A proline near the start of a helix, with glutamates on the surrounding surface, marks the site this antibody Fv covers on a TusE/DsrC/DsvC family sulfur relay protein from Alphaproteobacteria.

Target: MRTLPDKITELTLPSGKKVKVDGNGYLTDQHDWTPEFTEYRAEQEGITLTPLHHEIIKFIRDWEEEHGIMPDVRFVFKYLSKRNGVNKAGAKAVLYELFPYGYTGQAIKMAGMKQPRAWSTG

Starting design: VH: QVQLVQSGAEVKKPGSSVKVSCKASGGSFRKSEISWVRQAPGQGLEYLGYILPKLGIARYNQKFKGRVTITADKSTSTAYMELSSLRSEDTAVYYCARAGKVKHFDYPLAYWGQGTMVTVSS VL: DVVMTQSPLSLPVTLGQPASISCRSSQSLLESRAYTYLYWFQQRPGQSPRRLIYKTSNRDSGVPDRFSGSGSGTDFTLKISRVEAEDVGVYYCMQENVDSTTFGQGTKLEIK

The two are predicted to dock like this:
Amino acid sequence: MRTLPDKITELTLPSGKKVKVDGNGYLTDQHDWTPEFTEYRAEQEGITLTPLHHEIIKFIRDWEEEHGIMPDVRFVFKYLSKRNGVNKAGAKAVLYELFPYGYTGQAIKMAGMKQPRAWSTG
Amino acid sequence: QVQLVQSGAEVKKPGSSVKVSCKASGGSFRKSEISWVRQAPGQGLEYLGYILPKLGIARYNQKFKGRVTITADKSTSTAYMELSSLRSEDTAVYYCARAGKVKHFDYPLAYWGQGTMVTVSS
Amino acid sequence: DVVMTQSPLSLPVTLGQPASISCRSSQSLLESRAYTYLYWFQQRPGQSPRRLIYKTSNRDSGVPDRFSGSGSGTDFTLKISRVEAEDVGVYYCMQENVDSTTFGQGTKLEIK
Repeated sequence: MRTLPDKITELTLPSGKKVKVDGNGYLTDQHDWTPEFTEYRAEQEGITLTPLHHEIIKFIRDWEEEHGIMPDVRFVFKYLSKRNGVNKAGAKAVLYELFPYGYTGQAIKMAGMKQPRAWSTG
Repeated sequence: QVQLVQSGAEVKKPGSSVKVSCKASGGSFRKSEISWVRQAPGQGLEYLGYILPKLGIARYNQKFKGRVTITADKSTSTAYMELSSLRSEDTAVYYCARAGKVKHFDYPLAYWGQGTMVTVSS
Repeated sequence: DVVMTQSPLSLPVTLGQPASISCRSSQSLLESRAYTYLYWFQQRPGQSPRRLIYKTSNRDSGVPDRFSGSGSGTDFTLKISRVEAEDVGVYYCMQENVDSTTFGQGTKLEIK
């Protein structure tokens, strides 16, 4: 069984910095991330970034640096539950208020993670 | 256009609490970040924390964690800052300030209230 | 916590002359694991503070073009190309990151 390759293209950020993204807009190298990439993707998605958006993005990036893989969304729920004093349902409501089109499609992408594989929920 | 009007001056005894209000108009209160900053007489600015009114989520400067509570009432477009266990060192002008949107980004402390003098004396 | 140190703390200036205010951070703002932004504020005597500059060098609407911000890493500068009487007041830098928001101690600008 062969795996179809992703189409890799070059994205030029407003500063002129060039980064490589896959066919769904994820960075191919997570070390290419800067805050400018997050800002660029938020603009494309029509999201006005708040301090809490940035805090979640930092959590995702810190987790990946520590563990070598992006966090499963349930670790983000645990983080938000503790931070906000809410149960899991409340944490989920906060996350999707901030990222209406999803953890993987928005939060993970804006955090500069590589696209998750189908067997990964992170 | 954006206007923040704060409650009037207060004189308090040590050990009591104070609650300062900040009524916003001329912009979207629910989607705005509202911050609190204080300034002791003849001193510089000191950041206290913020709230995201839509989510009801606050974050505090750790120096004041446990004594400061920031809340919001979306129905009246009013934010509140409560400081408990008052000491003479808490004598200051307390400001509220709202973030301002530039393109798709919301940068803090763009619009300031007139300030509320809180005097703590025995 | 990031400490912001301003110099000078007091800045007497002759009208029409340039002024320069320095702000140094205890940690590089380039090495942030998330965003880290630098701001400048003006507080005229008896008034609330006013934001002048966001993200190091961007002037807010209505701020005269004689004000400019620059810098990176640990060293940042606010410049006034020609000081006017209305510029009297105290100027603060401020850093913002996901963990904290901290002001410098302020620089009082006075007319000689």

Nothing here is measured: both structures and outcomes come from a computational model. Numbering is sequential along each chain; binder residues carry VH or VL, and all others are the target's. Each candidate is made from the incumbent, the best design so far.

The first candidate takes VL arginine 33 to proline, which is predicted to be detrimental to binding. In CDR-L1, the arginine lies against the helical Asp62 and Glu65 and forms salt bridges with both. Proline has neither the charge nor the reach, and may also constrain the loop.

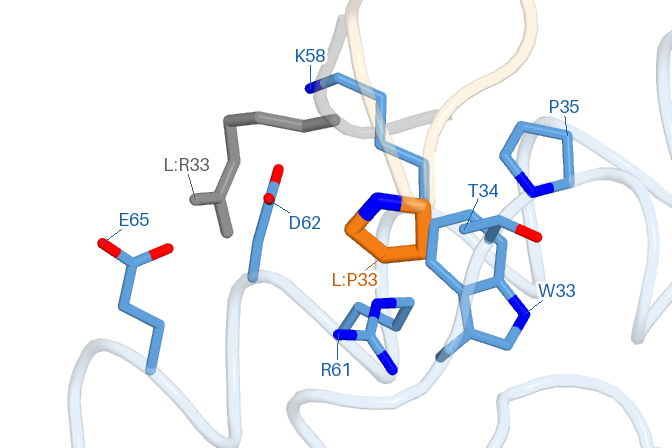
VL arginine 33 (gray) to proline (orange), overlaid on the incumbent's pose, with target residues including Asp62 and Glu65 in blue. In every panel, a dashed line is a polar contact in that particular model; a bond that most other predictions lack is treated as absent in the text.

With VL valine 98 to glutamine, the modelled grip on the target loosens. This CDR-L3 valine rests on a helix, against His54, Glu55 and Lys58. A longer, polar side chain may fit there less well, though the variant cannot be placed reliably enough to tell.

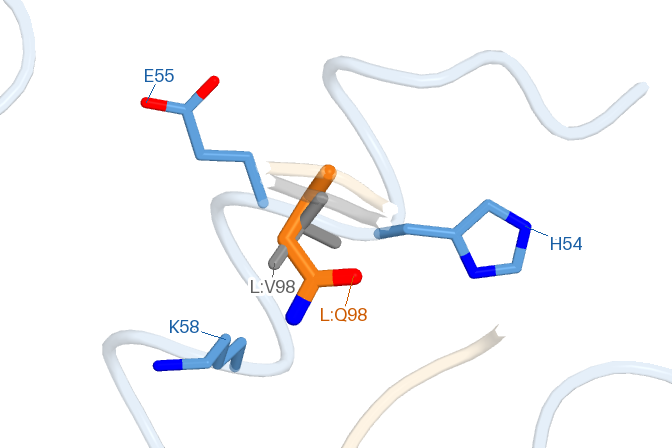
VL valine 98 to glutamine, beside His54, Glu55 and Lys58.

Pairing VL arginine 33 to lysine with VL tyrosine 35 to aspartate reduces predicted binding relative to the incumbent. Lysine keeps the positive charge, while aspartate removes a ring that leans on His54 and brings an acid toward an already acidic surface. Either edit could be responsible.

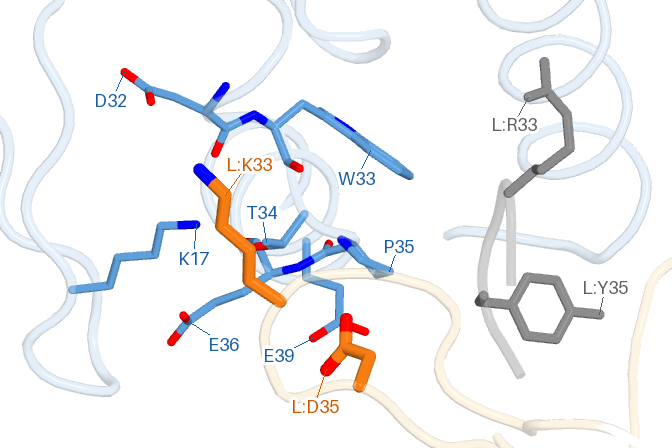
VL arginine 33 to lysine and tyrosine 35 to aspartate, overlaid on the incumbent's pose near Trp33, Pro35, Glu36 and Glu39.

For VH lysine 54 to histidine, the computed binding outcome is a loss. The lysine makes a salt bridge from CDR-H2 to Glu97. Histidine, shorter and mostly uncharged at neutral pH, probably cannot maintain it.

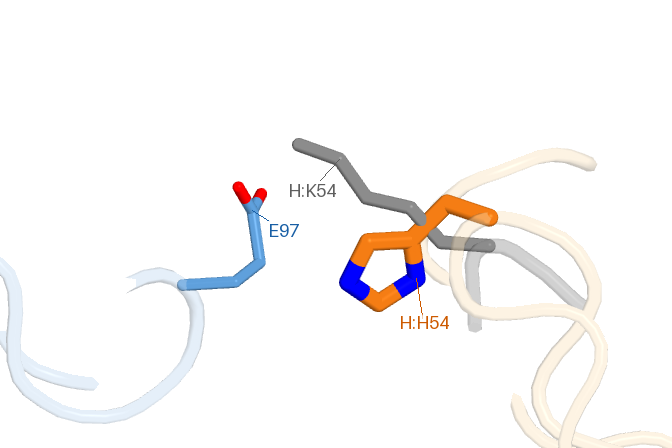
VH lysine 54 to histidine, beside Glu97.

Following VL valine 98 to tyrosine, predicted binding is reduced. Tyrosine offers more surface to His54, Glu55 and Lys58, but no trustworthy pose emerges. The ring may be too large for the space valine occupies.

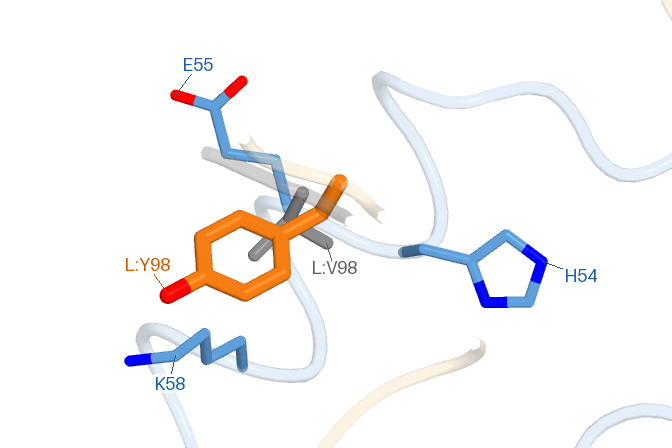
VL valine 98 to tyrosine, with His54, Glu55 and Lys58.

Combining VH alanine 58 to tyrosine with VL valine 98 to tyrosine is also detrimental to modelled binding. VH Ala58 only grazes Arg83, and where its replacement sits is uncertain. Since the VL edit loses on its own, we learn only that the VH edit does not rescue it.

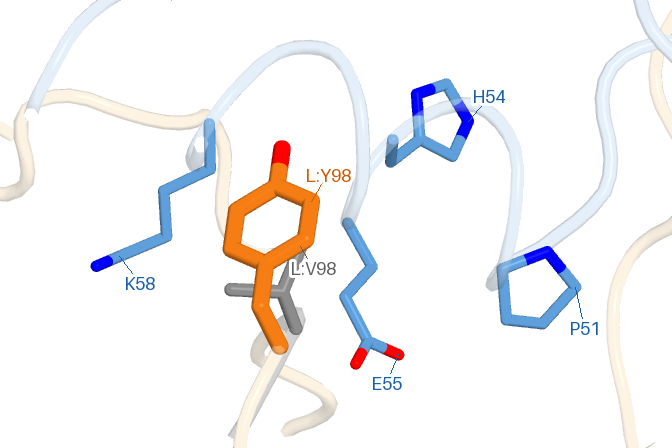
VL valine 98 to tyrosine in the paired candidate, with Pro51, His54, Glu55 and Lys58.

With VL arginine 33 to lysine alone, the predicted grip loosens. Positive charge is apparently not enough for Asp62 and Glu65. Arginine's flat guanidinium group reaches farther and can donate hydrogen bonds in several directions, which could explain why both lysine and proline fall short.

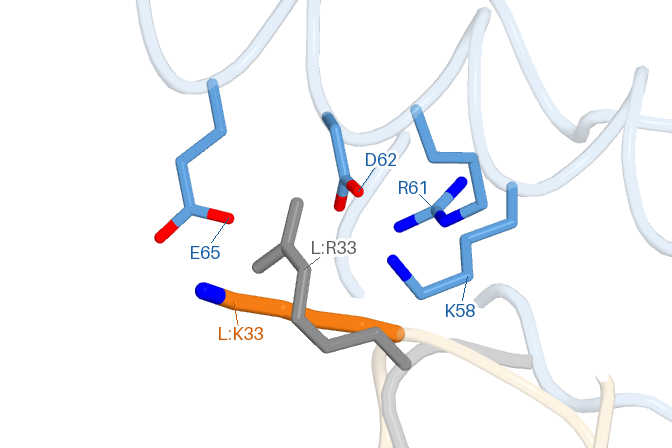
VL arginine 33 to lysine, with Lys58, Arg61, Asp62 and Glu65.

The effect of VH histidine 104 to glycine plus VL alanine 34 to glycine is a large reduction in predicted binding. The histidine, in CDR-H3, contacts Glu43, and the alanine contacts Lys58. Glycines remove those side chains and may make both loops floppier, but their separate costs are unknown.

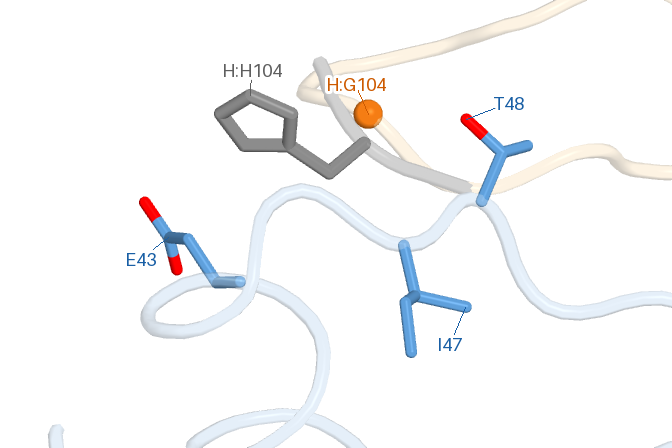
VH histidine 104 to glycine, overlaid on the incumbent's pose beside Glu43, Ile47 and Thr48.

For VL valine 98 to serine, the computed outcome is a heavy loss. Serine is small and polar, so it probably gives up valine's packing on the helix. With glutamine and tyrosine also losing, the position seems to prefer a compact, nonpolar side chain.

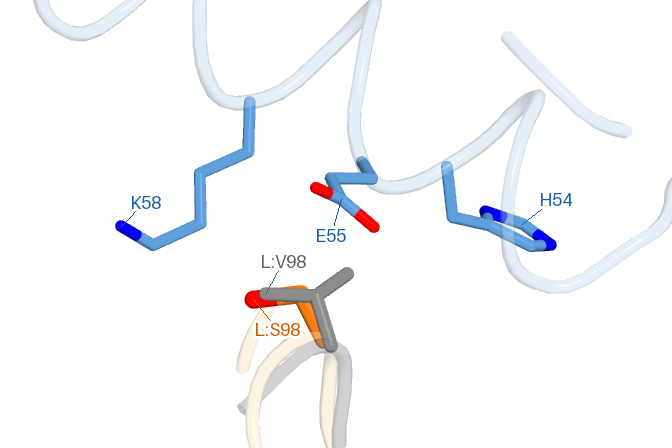
VL valine 98 to serine, overlaid on the incumbent's pose beside His54, Glu55 and Lys58.

After VL tyrosine 35 to leucine, predicted binding falls sharply. Leucine is hydrophobic but cannot present an aromatic face to His54, which may be what matters. As with every candidate so far, there is no dependable pose to check this against, and the starting design remains the incumbent.

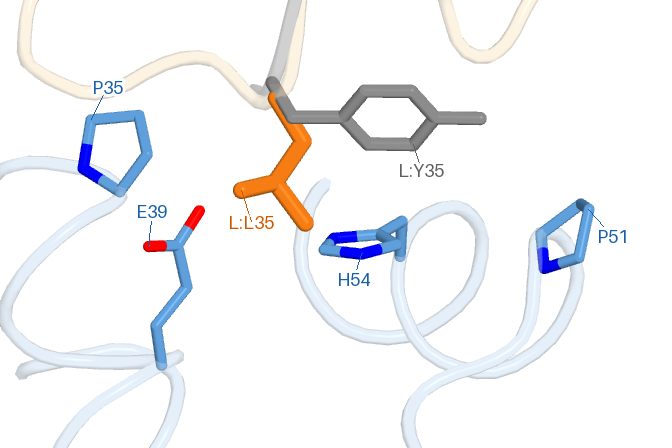
VL tyrosine 35 to leucine, overlaid on the incumbent's pose with Pro35, Glu39, Pro51 and His54.

As far as predicted binding goes, VH phenylalanine 105 to valine is beneficial. Valine touches Glu39 and Leu49 just as the ring does, and the new contacts appear elsewhere. VH Asp106 forms a main-chain hydrogen bond with the backbone of Leu49, VH His104 meets Ala42, and the backbone of VH Ala58 bonds to Arg83. The smaller residue may let CDR-H3 settle closer to the target's loop. This candidate becomes the incumbent.

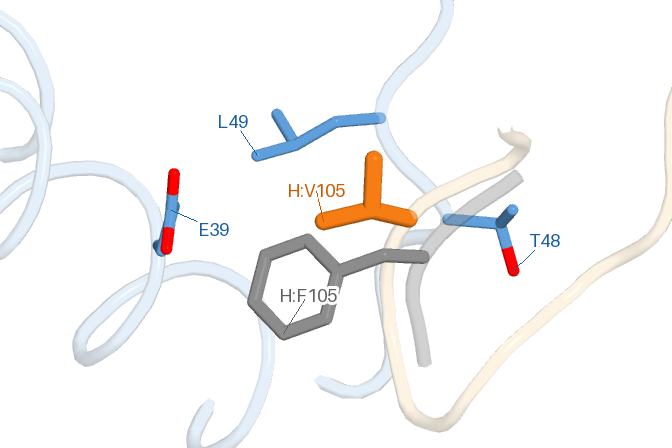
VH phenylalanine 105 to valine, with Glu39, Thr48 and Leu49.

With VH histidine 104 to alanine and VL alanine 34 to serine, the modelled grip tightens greatly. VH Ala104 retains the histidine's contacts with Ala42 and Glu43 and its backbone bond to Leu49, so the imidazole looks dispensable. VL Ser34 still lies against Lys58, while neighbouring VL Arg33 gains a hydrogen bond to the backbone of Arg61. Given the earlier glycine pair, small side chains may offer a close fit without too much flexibility. Neither edit can be credited alone, and both are carried forward.

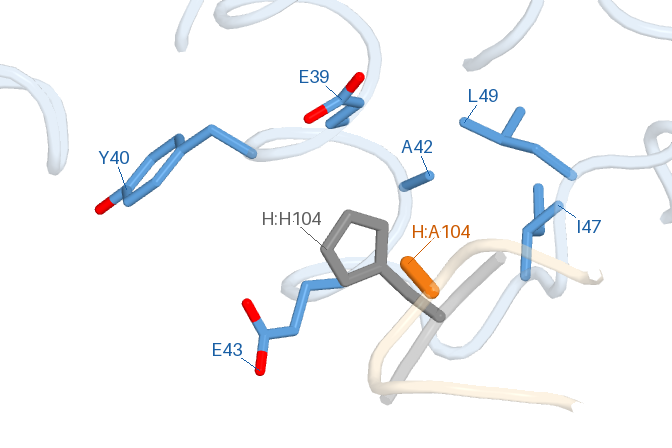
VH histidine 104 to alanine, with nearby residues including Ala42, Glu43 and Leu49.

The effect of VH tyrosine 50 to valine, judged against this new incumbent, is a large drop in predicted binding. The tyrosine rests against Pro51, whereas valine makes no consistent contact with the target, and the salt bridge from VH Arg59 to Glu55 goes too. The ring probably spans a gap that valine cannot. The tyrosine stays.

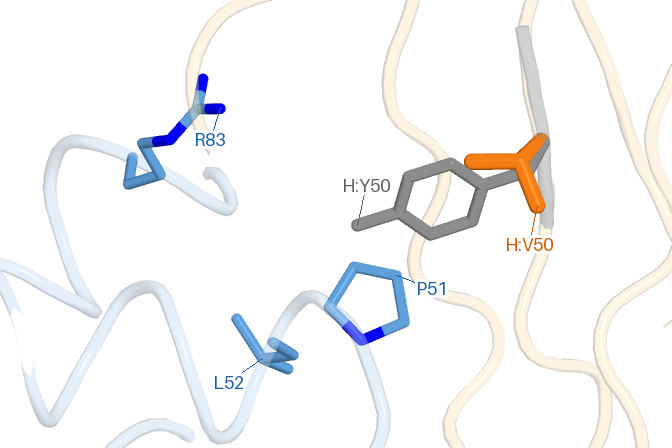
VH tyrosine 50 to valine, with Pro51, Leu52 and Arg83.

For VH leucine 55 to phenylalanine with VH aspartate 106 to leucine, the computed binding outcome is a gain. Phenylalanine keeps the contacts with Glu97 and Leu98 and adds Val94, covering more hydrophobic helix surface. VH Leu106 preserves the packing against Thr48 and the backbone bond to Leu49 while shedding a negative charge, which may suit this acidic site. VH Arg59 now touches Arg83 and hydrogen-bonds to Asn84, although VL Arg33 loses its bond to Arg61. The edits' contributions cannot be separated, and both are kept.

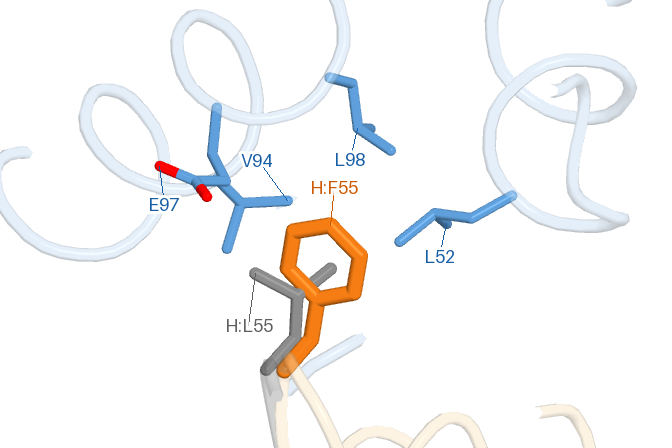
VH leucine 55 to phenylalanine, with Leu52, Val94, Glu97 and Leu98.

That candidate is the best overall, with a confidently modelled interface and far better predicted binding than the start. It differs by VH Phe55, VH Ala104, VH Val105, VH Leu106 and VL Ser34.

Final design: VH: QVQLVQSGAEVKKPGSSVKVSCKASGGSFRKSEISWVRQAPGQGLEYLGYILPKFGIARYNQKFKGRVTITADKSTSTAYMELSSLRSEDTAVYYCARAGKVKAVLYPLAYWGQGTMVTVSS VL: DVVMTQSPLSLPVTLGQPASISCRSSQSLLESRSYTYLYWFQQRPGQSPRRLIYKTSNRDSGVPDRFSGSGSGTDFTLKISRVEAEDVGVYYCMQENVDSTTFGQGTKLEIK

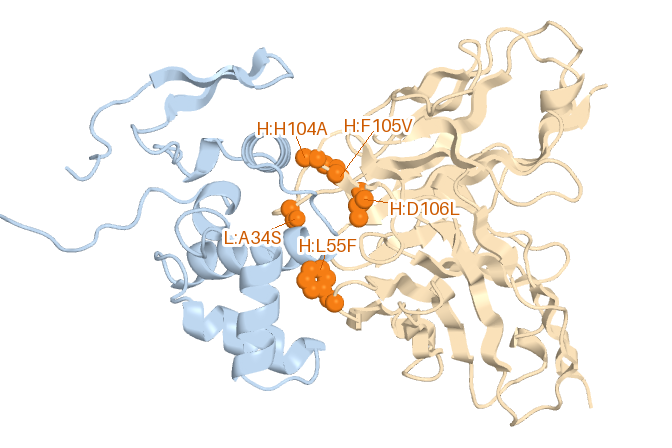
The final complex, with the target pale blue, the binder pale orange and the side chains that differ from the start as orange spheres.

For this target, the predictions favor long basic side chains opposite the helical acids: VL Arg33 at Asp62 and Glu65, and VH Lys54 at Glu97. They favor aromatic rings against Pro51 and His54, supplied by VH Tyr50 and VL Tyr35, and compact, nonpolar VL Val98 on that same helix. VL Tyr37 and VL Lys55 also engage Glu39, though no candidate tests them.

In CDR-H3, they favor VH Val105 over a bulky ring, with the flanking backbone bonded to Leu49. Small VH Ala104 and VL Ser34 are supported as a pair, as are hydrophobic VH Phe55 and VH Leu106. They argue against shortening those basic residues, trading the tyrosines at Pro51 and His54 for aliphatic side chains, putting polar or bulky groups at VL 98, or placing glycine at both VH 104 and VL 34.